# Nanobody variants against Sphingomonas RadC

A tryptophan near the N terminus of the target, the DNA repair protein RadC from Sphingomonas, lies among loop and framework side chains of a 118-residue nanobody. The swaps described here probe this region and the surface around it.

Target sequence: MPDWPRDAATSLPPPFHSLGRLPREVAVTLYLNKDGVRVGSRHFMSDRRESVDVSVRLLVSDVLALNAAGVLLAHNHPRGDHRPSGEDLRFTRRLFATLETIGVRLLDHYVVAPGGWTSFREEGLL

Starting nanobody sequence: ELQLVESGGGLVQAGGSLTVSCAASGRTFFIGRSGWSRQAPGKERELVAVIGLFGDTNYADTVKGRFTISRDNAKNTLYLQMNSLKPEDTAMYYCAAKAYLDGGTLYWGQGTQVTVSG

Predicted starting complex, target first:
Amino acid sequence: MPDWPRDAATSLPPPFHSLGRLPREVAVTLYLNKDGVRVGSRHFMSDRRESVDVSVRLLVSDVLALNAAGVLLAHNHPRGDHRPSGEDLRFTRRLFATLETIGVRLLDHYVVAPGGWTSFREEGLL
Amino acid sequence: ELQLVESGGGLVQAGGSLTVSCAASGRTFFIGRSGWSRQAPGKERELVAVIGLFGDTNYADTVKGRFTISRDNAKNTLYLQMNSLKPEDTAMYYCAAKAYLDGGTLYWGQGTQVTVSG
Repeated sequence: MPDWPRDAATSLPPPFHSLGRLPREVAVTLYLNKDGVRVGSRHFMSDRRESVDVSVRLLVSDVLALNAAGVLLAHNHPRGDHRPSGEDLRFTRRLFATLETIGVRLLDHYVVAPGGWTSFREEGLL
Repeated sequence: ELQLVESGGGLVQAGGSLTVSCAASGRTFFIGRSGWSRQAPGKERELVAVIGLFGDTNYADTVKGRFTISRDNAKNTLYLQMNSLKPEDTAMYYCAAKAYLDGGTLYWGQGTQVTVSG
């Protein structure tokens, strides 16, 4: 059977829709409870255009404080395409392993750029 | 494994209304995009309506304004309210959903028949 068509309105969580238009690199985490309801979020900002400092320690702290069961992550490439970098891949793998250790699911990681987005799950990278 | 079971299909007069339901069960608790497709005899399966994780919706042009998709997360149940039904809405209606944790695999139900007479 063919897959469903990709469309941003239903494929990309609403808080991530505007990331591709931001002039600097931002990362956003959304925290979900076991019923899939959003229970919190955090923005990570950087002065550098091609890097954002996502603290795994802060993310884990948020997850524990909120009793979250799942995490959605996105960051943007203000001037690049939406391909994950090698650093994105290594960070995402480390984050996934860390969250699995404490029983929390990294649901997806999106890379957003002006021309579109990439889902780690869709690409088999998670 | 995610299992999807549709119900609520039947025979209805043109201009009438009908709601079909899709109950999800299994061991996954993070269902992403879900929706309804339909297939009339001799035609290809077509997307009718989609709902995202946070409730954002999209509809095929042929049903906009007449059909409404909704979801009850507590019951893991997806709904399609169909109003102002036309004979061309006659089809087998299939529920589908993607589960986050298995690479976005699209799971399908068995279908429920909707027949619009008149």

All structures and effects on binding come from computation rather than measurement. Numbering is sequential along each chain and follows no antibody scheme. Each mutant is built on and compared with the baseline, the best design up to that point.

## Around target Trp4

The first mutant, p.Lys98Asn, replaces a CDR3 lysine that has no stable contact with RadC in the starting design. The predicted effect on binding is strongly detrimental. The mutant cannot be placed reliably on the target, a result that the starting contacts do not explain.

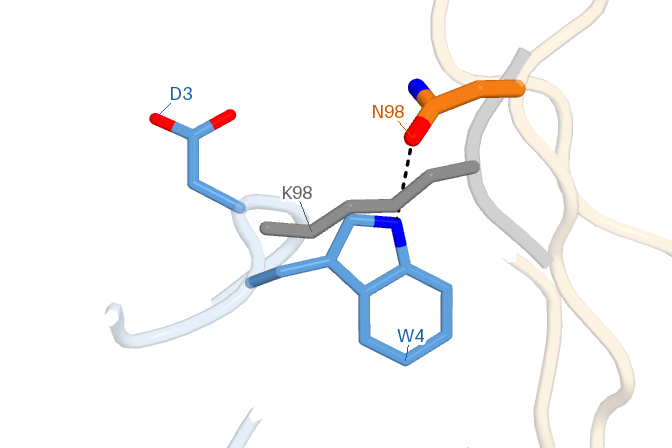
The p.Lys98Asn swap beside target Asp3 and Trp4, with the old side chain in gray, the new one in orange and target residues in blue. Only one of the repeated predictions is pictured each time, with dashes for its possible hydrogen bonds; the text counts only contacts that most of the models share.

In p.Gly35Ile/p.Ala96Phe, two small binder residues grow: Gly35 of CDR1, which grazes target Trp4, and Ala96 of CDR3, which rests against it. Following these swaps, RadC is expected to be bound far worse than by the baseline. No dependable complex emerges. Added bulk may crowd out the tryptophan, although neither swap is tested alone.

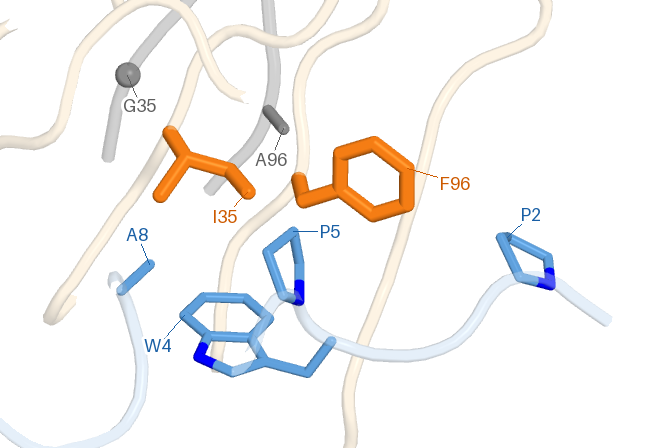
The p.Gly35Ile/p.Ala96Phe swaps with target Pro2, Trp4, Pro5 and Ala8.

The mutant p.Lys98Gly/p.Ala99Arg alters adjacent CDR3 residues, neither in regular contact with the target. Computed binding is much weaker, and the binding mode is uncertain. Both mutants lacking Lys98 fare poorly, which suggests a role for the lysine, but the new arginine could also be responsible here.

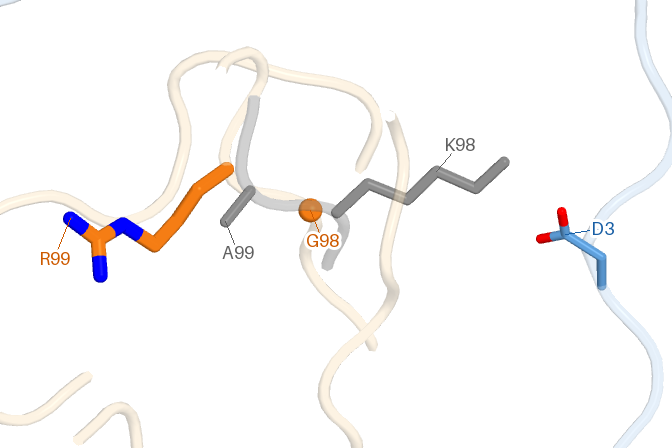
The p.Lys98Gly/p.Ala99Arg mutant laid onto the baseline's pose, near target Asp3.

The swap p.Arg33Phe removes a CDR1 arginine that lies against target Trp4, Thr10 and Ser11, hydrogen bonding to the last two and to the backbone of Pro5. Introducing it sharply lowers predicted affinity and leaves no well-defined complex. A likely reason is that a phenyl ring cannot supply the hydrogen bonds of a guanidinium group.

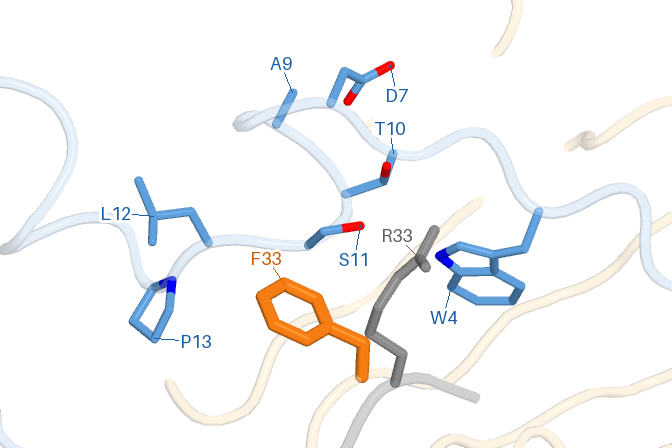
The p.Arg33Phe swap among target residues including Trp4, Asp7, Thr10 and Ser11.

## The leucine-rich surface and target Arg105

The swap p.Phe54Tyr adds a hydroxyl to a CDR2 ring nestled among target Pro13, Pro14, Leu30, Leu32 and Leu72. The modelled outcome is a decline in binding, with no trustworthy placement of the binder. These nonpolar neighbours probably offer the hydroxyl nothing to replace the water it would lose on burial.

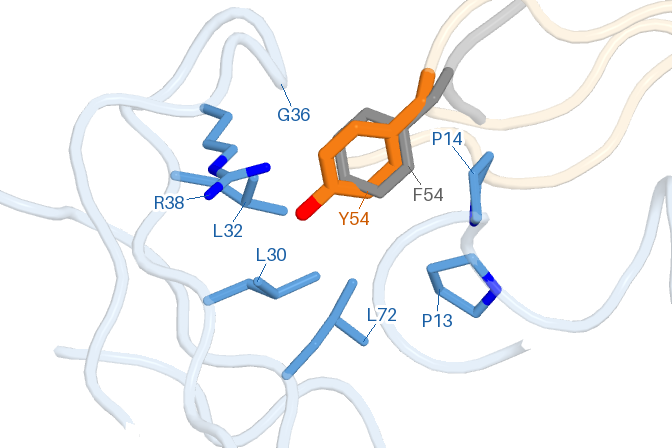
The p.Phe54Tyr swap with target Pro13, Pro14, Leu30, Leu32 and Leu72.

Still on the starting design, p.Leu101Glu changes a CDR3 leucine that leans on target Arg105. Its predicted effect is favorable, and the mutant becomes the baseline. Glutamate keeps the packing and adds a salt bridge to the arginine, so charge pairing is the likely benefit. Elsewhere, binder Leu47 gains contact with target Pro5.

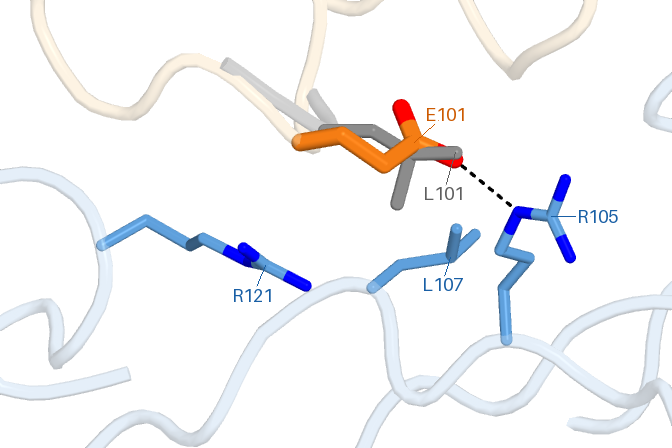
The p.Leu101Glu swap with target Arg105, Leu107 and Arg121.

## The CDR1 and CDR3 contacts

The mutant p.Ala97Leu enlarges a CDR3 residue that only brushes target Trp4. Following this swap, RadC is predicted to be bound worse than by the baseline. Leucine touches the tryptophan just as lightly, while binder Arg33 gains target Ala9 but loses its packing against Trp4 and Ser11 and its bond to the Pro5 backbone. The larger side chain may disturb the site indirectly.

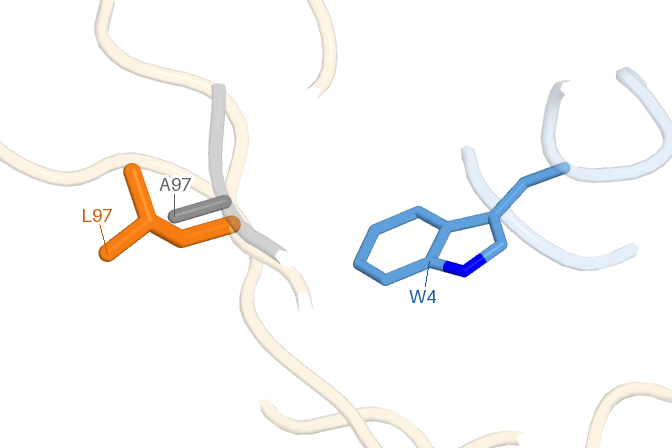
The p.Ala97Leu swap beside target Trp4.

In p.Gly35Ile/p.Glu101Asp, the glycine at the edge of target Trp4 gains a branched side chain, and the acid paired with target Arg105 is shortened. Far weaker binding is computed, without a reliable bound structure. Isoleucine at position 35 has now appeared in two poor mutants, which casts suspicion on it, though the shorter reach of aspartate may also matter.

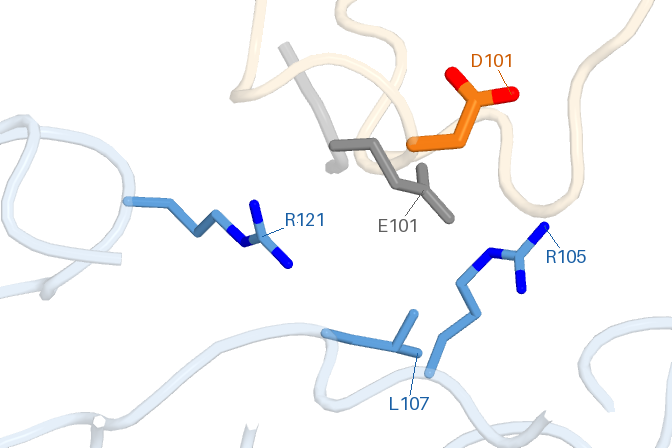
The p.Glu101Asp swap, laid onto the baseline's pose, with target Arg105, Leu107 and Arg121.

The pair p.Ser34Arg/p.Tyr100Leu replaces a CDR1 serine that skims target Trp4 and a CDR3 tyrosine that covers target Leu72, Leu107 and Asp108. Introducing it greatly lowers expected affinity. Arg34 makes only marginal contact with the tryptophan, and Leu100 retains Leu107 alone. Among other shifts, binder Arg33 loses its bond to target Pro5, and binder Val50 leaves target Thr10. Loss of the broad aromatic ring plausibly contributes, but the swaps are not separated.

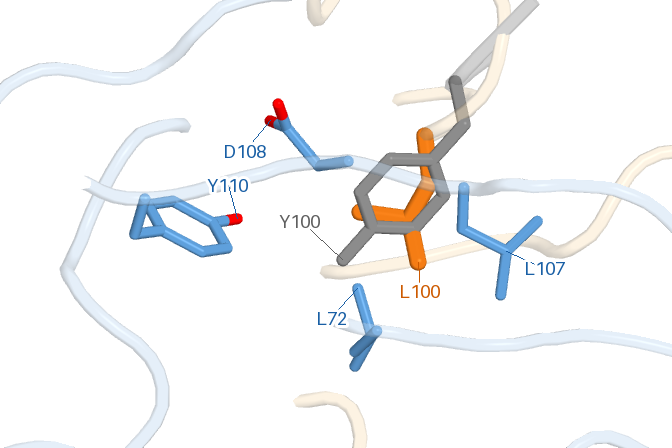
The p.Tyr100Leu swap with target Leu72, Leu107, Asp108 and Tyr110.

Two binder glycines change in p.Gly32Ser/p.Gly103Pro: the first, in CDR1, has no lasting target contact, and the second, in CDR3, just reaches target Arg121. The predicted outcome is an improvement, and both swaps join the baseline. Ser32 lightly touches target Thr10, while Pro103 settles against target Arg121 and Glu122. Binder Arg33 lets go of target Ser11, and binder Glu101 keeps its salt bridge but loses its packing. New contact with the helix or reduced loop flexibility could account for the gain, which belongs to the pair.

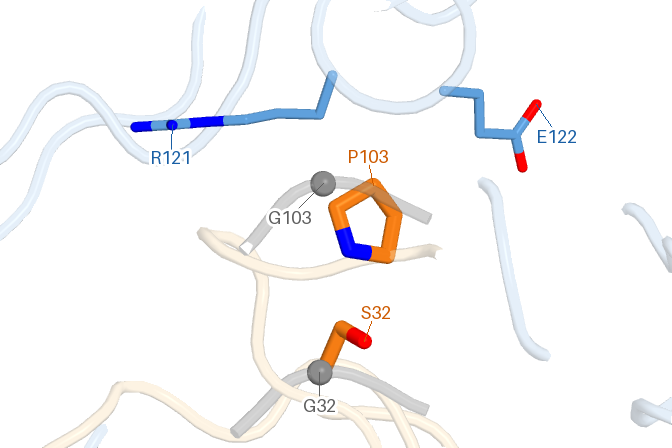
The p.Gly32Ser/p.Gly103Pro swaps, shown with target Arg121 and Glu122.

The swap p.Tyr100Asp puts a short acid in place of the ring lying on target Leu72, Leu107 and Asp108. Its modelled effect is severely detrimental, and no convincing complex forms. A carboxylate presumably suits neither the leucines nor the like-charged aspartate. Together with the leucine variant, this points to a preference for a large ring here.

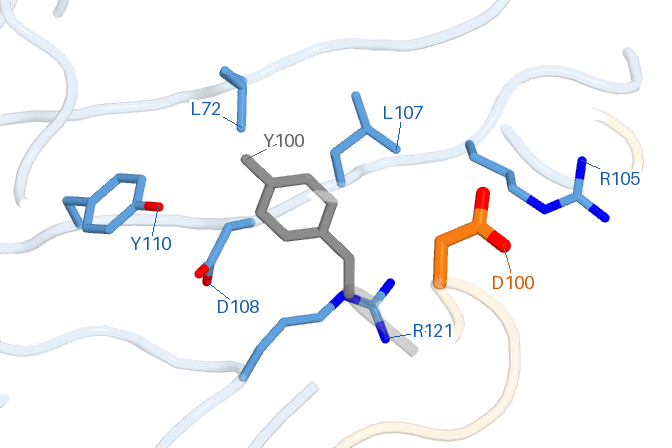
The p.Tyr100Asp swap among target residues including Leu72, Leu107 and Asp108.

The mutant p.Phe30Val/p.Arg33Phe alters two CDR1 residues. In the baseline, Phe30 spans target Leu32, Gly36, Ala69, Gly70, Arg105 and Leu107, while Arg33 engages target Trp4, Pro5 and Thr10. After these swaps, RadC is expected to be bound far less well. Val30 reaches only Leu107, and Phe33 keeps only Trp4, without hydrogen bonds. Binder Lys98, which by now touches target Trp4 and pairs with Asp3, trades both for a salt bridge to target Glu122. Because p.Arg33Phe is damaging alone, the cost of valine is uncertain.

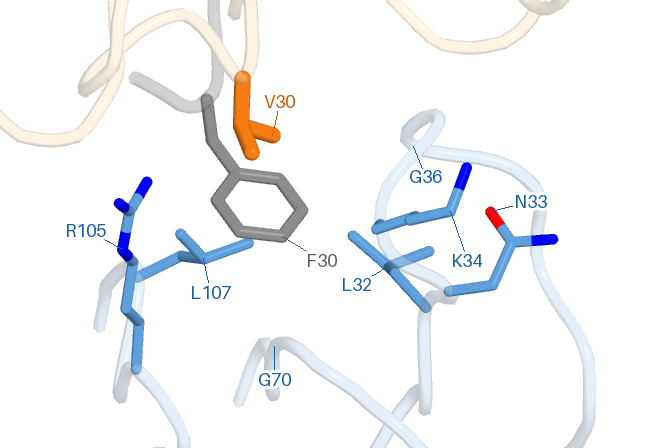
The p.Phe30Val swap with target residues including Leu32, Gly36, Gly70 and Leu107.

With p.Glu101Trp, a large neutral ring replaces the salt-bridge partner of target Arg105. Computed binding is much weaker. The ring scarcely meets Arg105, and binder Arg27 brings a like charge close to that residue. Binder Arg33 also exchanges its hold on target Trp4 and Pro5 for a bond to the Ala8 backbone. As with leucine, hydrophobic bulk appears to serve this position less well than glutamate does.

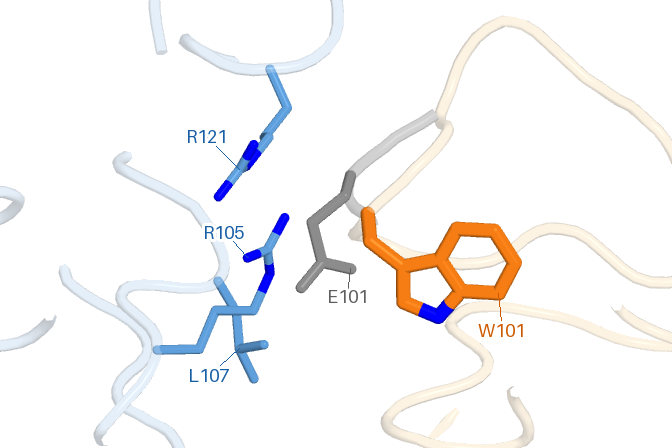
The p.Glu101Trp swap with target Arg105, Leu107 and Arg121.

The swap p.Pro103Tyr exchanges the proline that sits against target Arg121 and Glu122. Introducing it keeps predicted affinity about the same, and the baseline retains proline. Tyrosine covers the same residues, while the backbone of binder Tyr100 gains a hydrogen bond to Arg121 and binder Glu101 regains its packing. The rigidity peculiar to proline therefore seems dispensable.

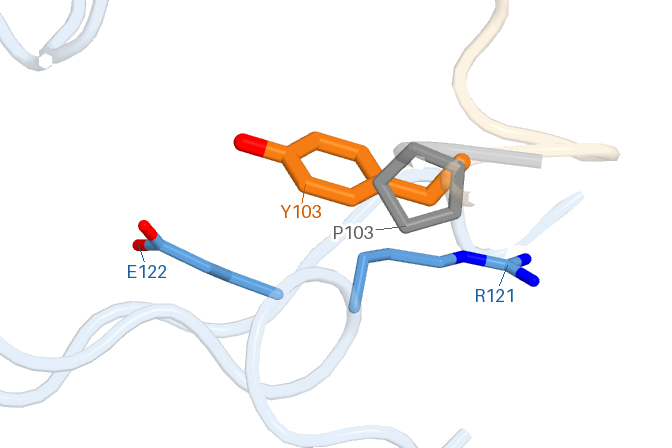
The p.Pro103Tyr swap against target Arg121 and Glu122.

## The CDR2 rim and the CDR1 aromatics

The swap p.Asp56Gly removes a CDR2 side chain in glancing contact with target Ala9, Thr10 and Pro14. The computed outcome is an improvement in binding, and the swap is carried forward. Glycine makes only faint contact with Ala9 and Thr10, so its contacts do not explain the gain. Removing a charge from the rim or freeing the loop backbone may help.

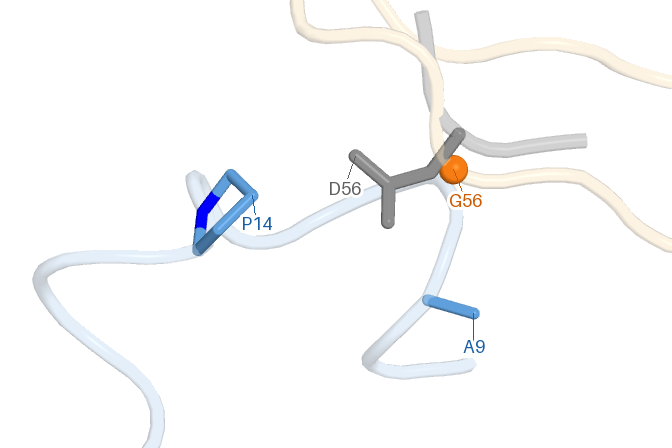
The p.Asp56Gly swap near target Ala9 and Pro14.

In p.Phe29Tyr/p.Phe30Tyr, two CDR1 rings gain hydroxyls. Phe29 grazes target Arg105, while Phe30 occupies its broad patch, which now includes target Asn33. The predicted effect is roughly neutral, and the baseline stands. Tyr29 remains peripheral. Tyr30 keeps most of the packing, adds target Lys34 and hydrogen bonds to the backbones of target Asn33 and Gly70. Those bonds may only repay the cost of burying the hydroxyl.

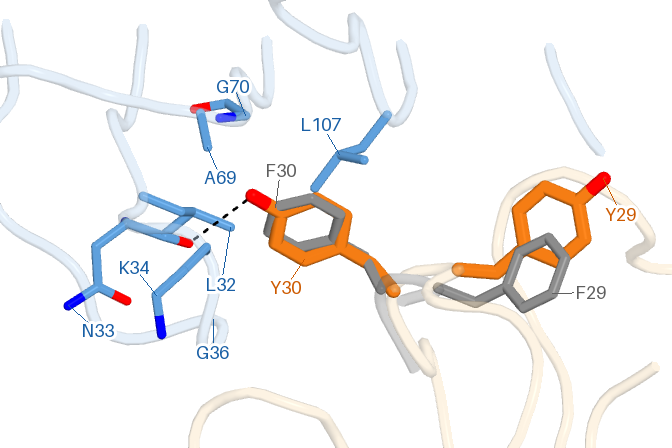
The p.Phe29Tyr/p.Phe30Tyr swaps with target residues including Leu32, Asn33, Lys34 and Gly70.

## The whole interface

The highest-ranked design carries p.Gly32Ser/p.Asp56Gly/p.Leu101Glu/p.Gly103Pro. It is predicted to bind far better than the starting design, and its interface is modelled with confidence.

Final nanobody sequence: ELQLVESGGGLVQAGGSLTVSCAASGRTFFISRSGWSRQAPGKERELVAVIGLFGGTNYADTVKGRFTISRDNAKNTLYLQMNSLKPEDTAMYYCAAKAYEDPGTLYWGQGTQVTVSG

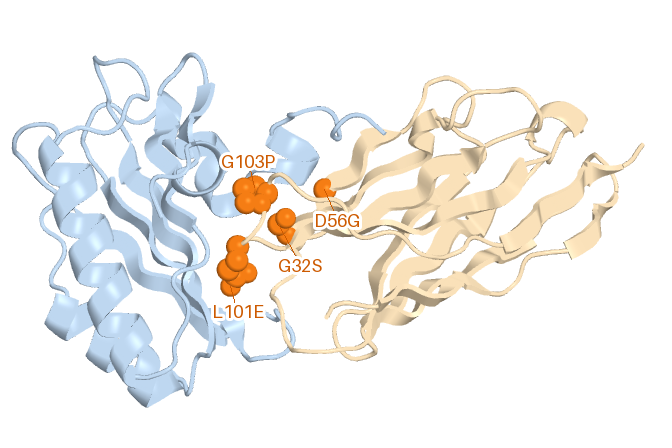
The final complex, with RadC in pale blue, the nanobody in pale orange and side chains that differ from the start as orange spheres.

The predictions favor a binder that surrounds target Trp4, here with Arg33, Leu47, Val50, Ala96, Lys98 and Leu106. The two basic residues also supply polar contacts in the final model: Arg33 bonds to target Pro5, Asp7, Thr10 and Ser11, and Lys98 pairs with target Asp3.

On the leucine-rich surface, they favor aromatic rings at binder positions 30, 54 and 100, with a hydroxyl tolerated at 30 but disfavored at 54. Glutamate at 101 complements target Arg105, proline or tyrosine at 103 covers target Arg121 and Glu122, and glycine is preferred to aspartate at 56. Serine at 32 is retained, although its own contribution is unknown.

The predictions argue against replacing binder Arg33 or Lys98, placing a short acid at 100 or a hydrophobic side chain at 101, and enlarging position 97. On the less direct evidence of paired swaps, binder positions 34, 35 and 96 are also best kept small, leaving room for the target's tryptophan.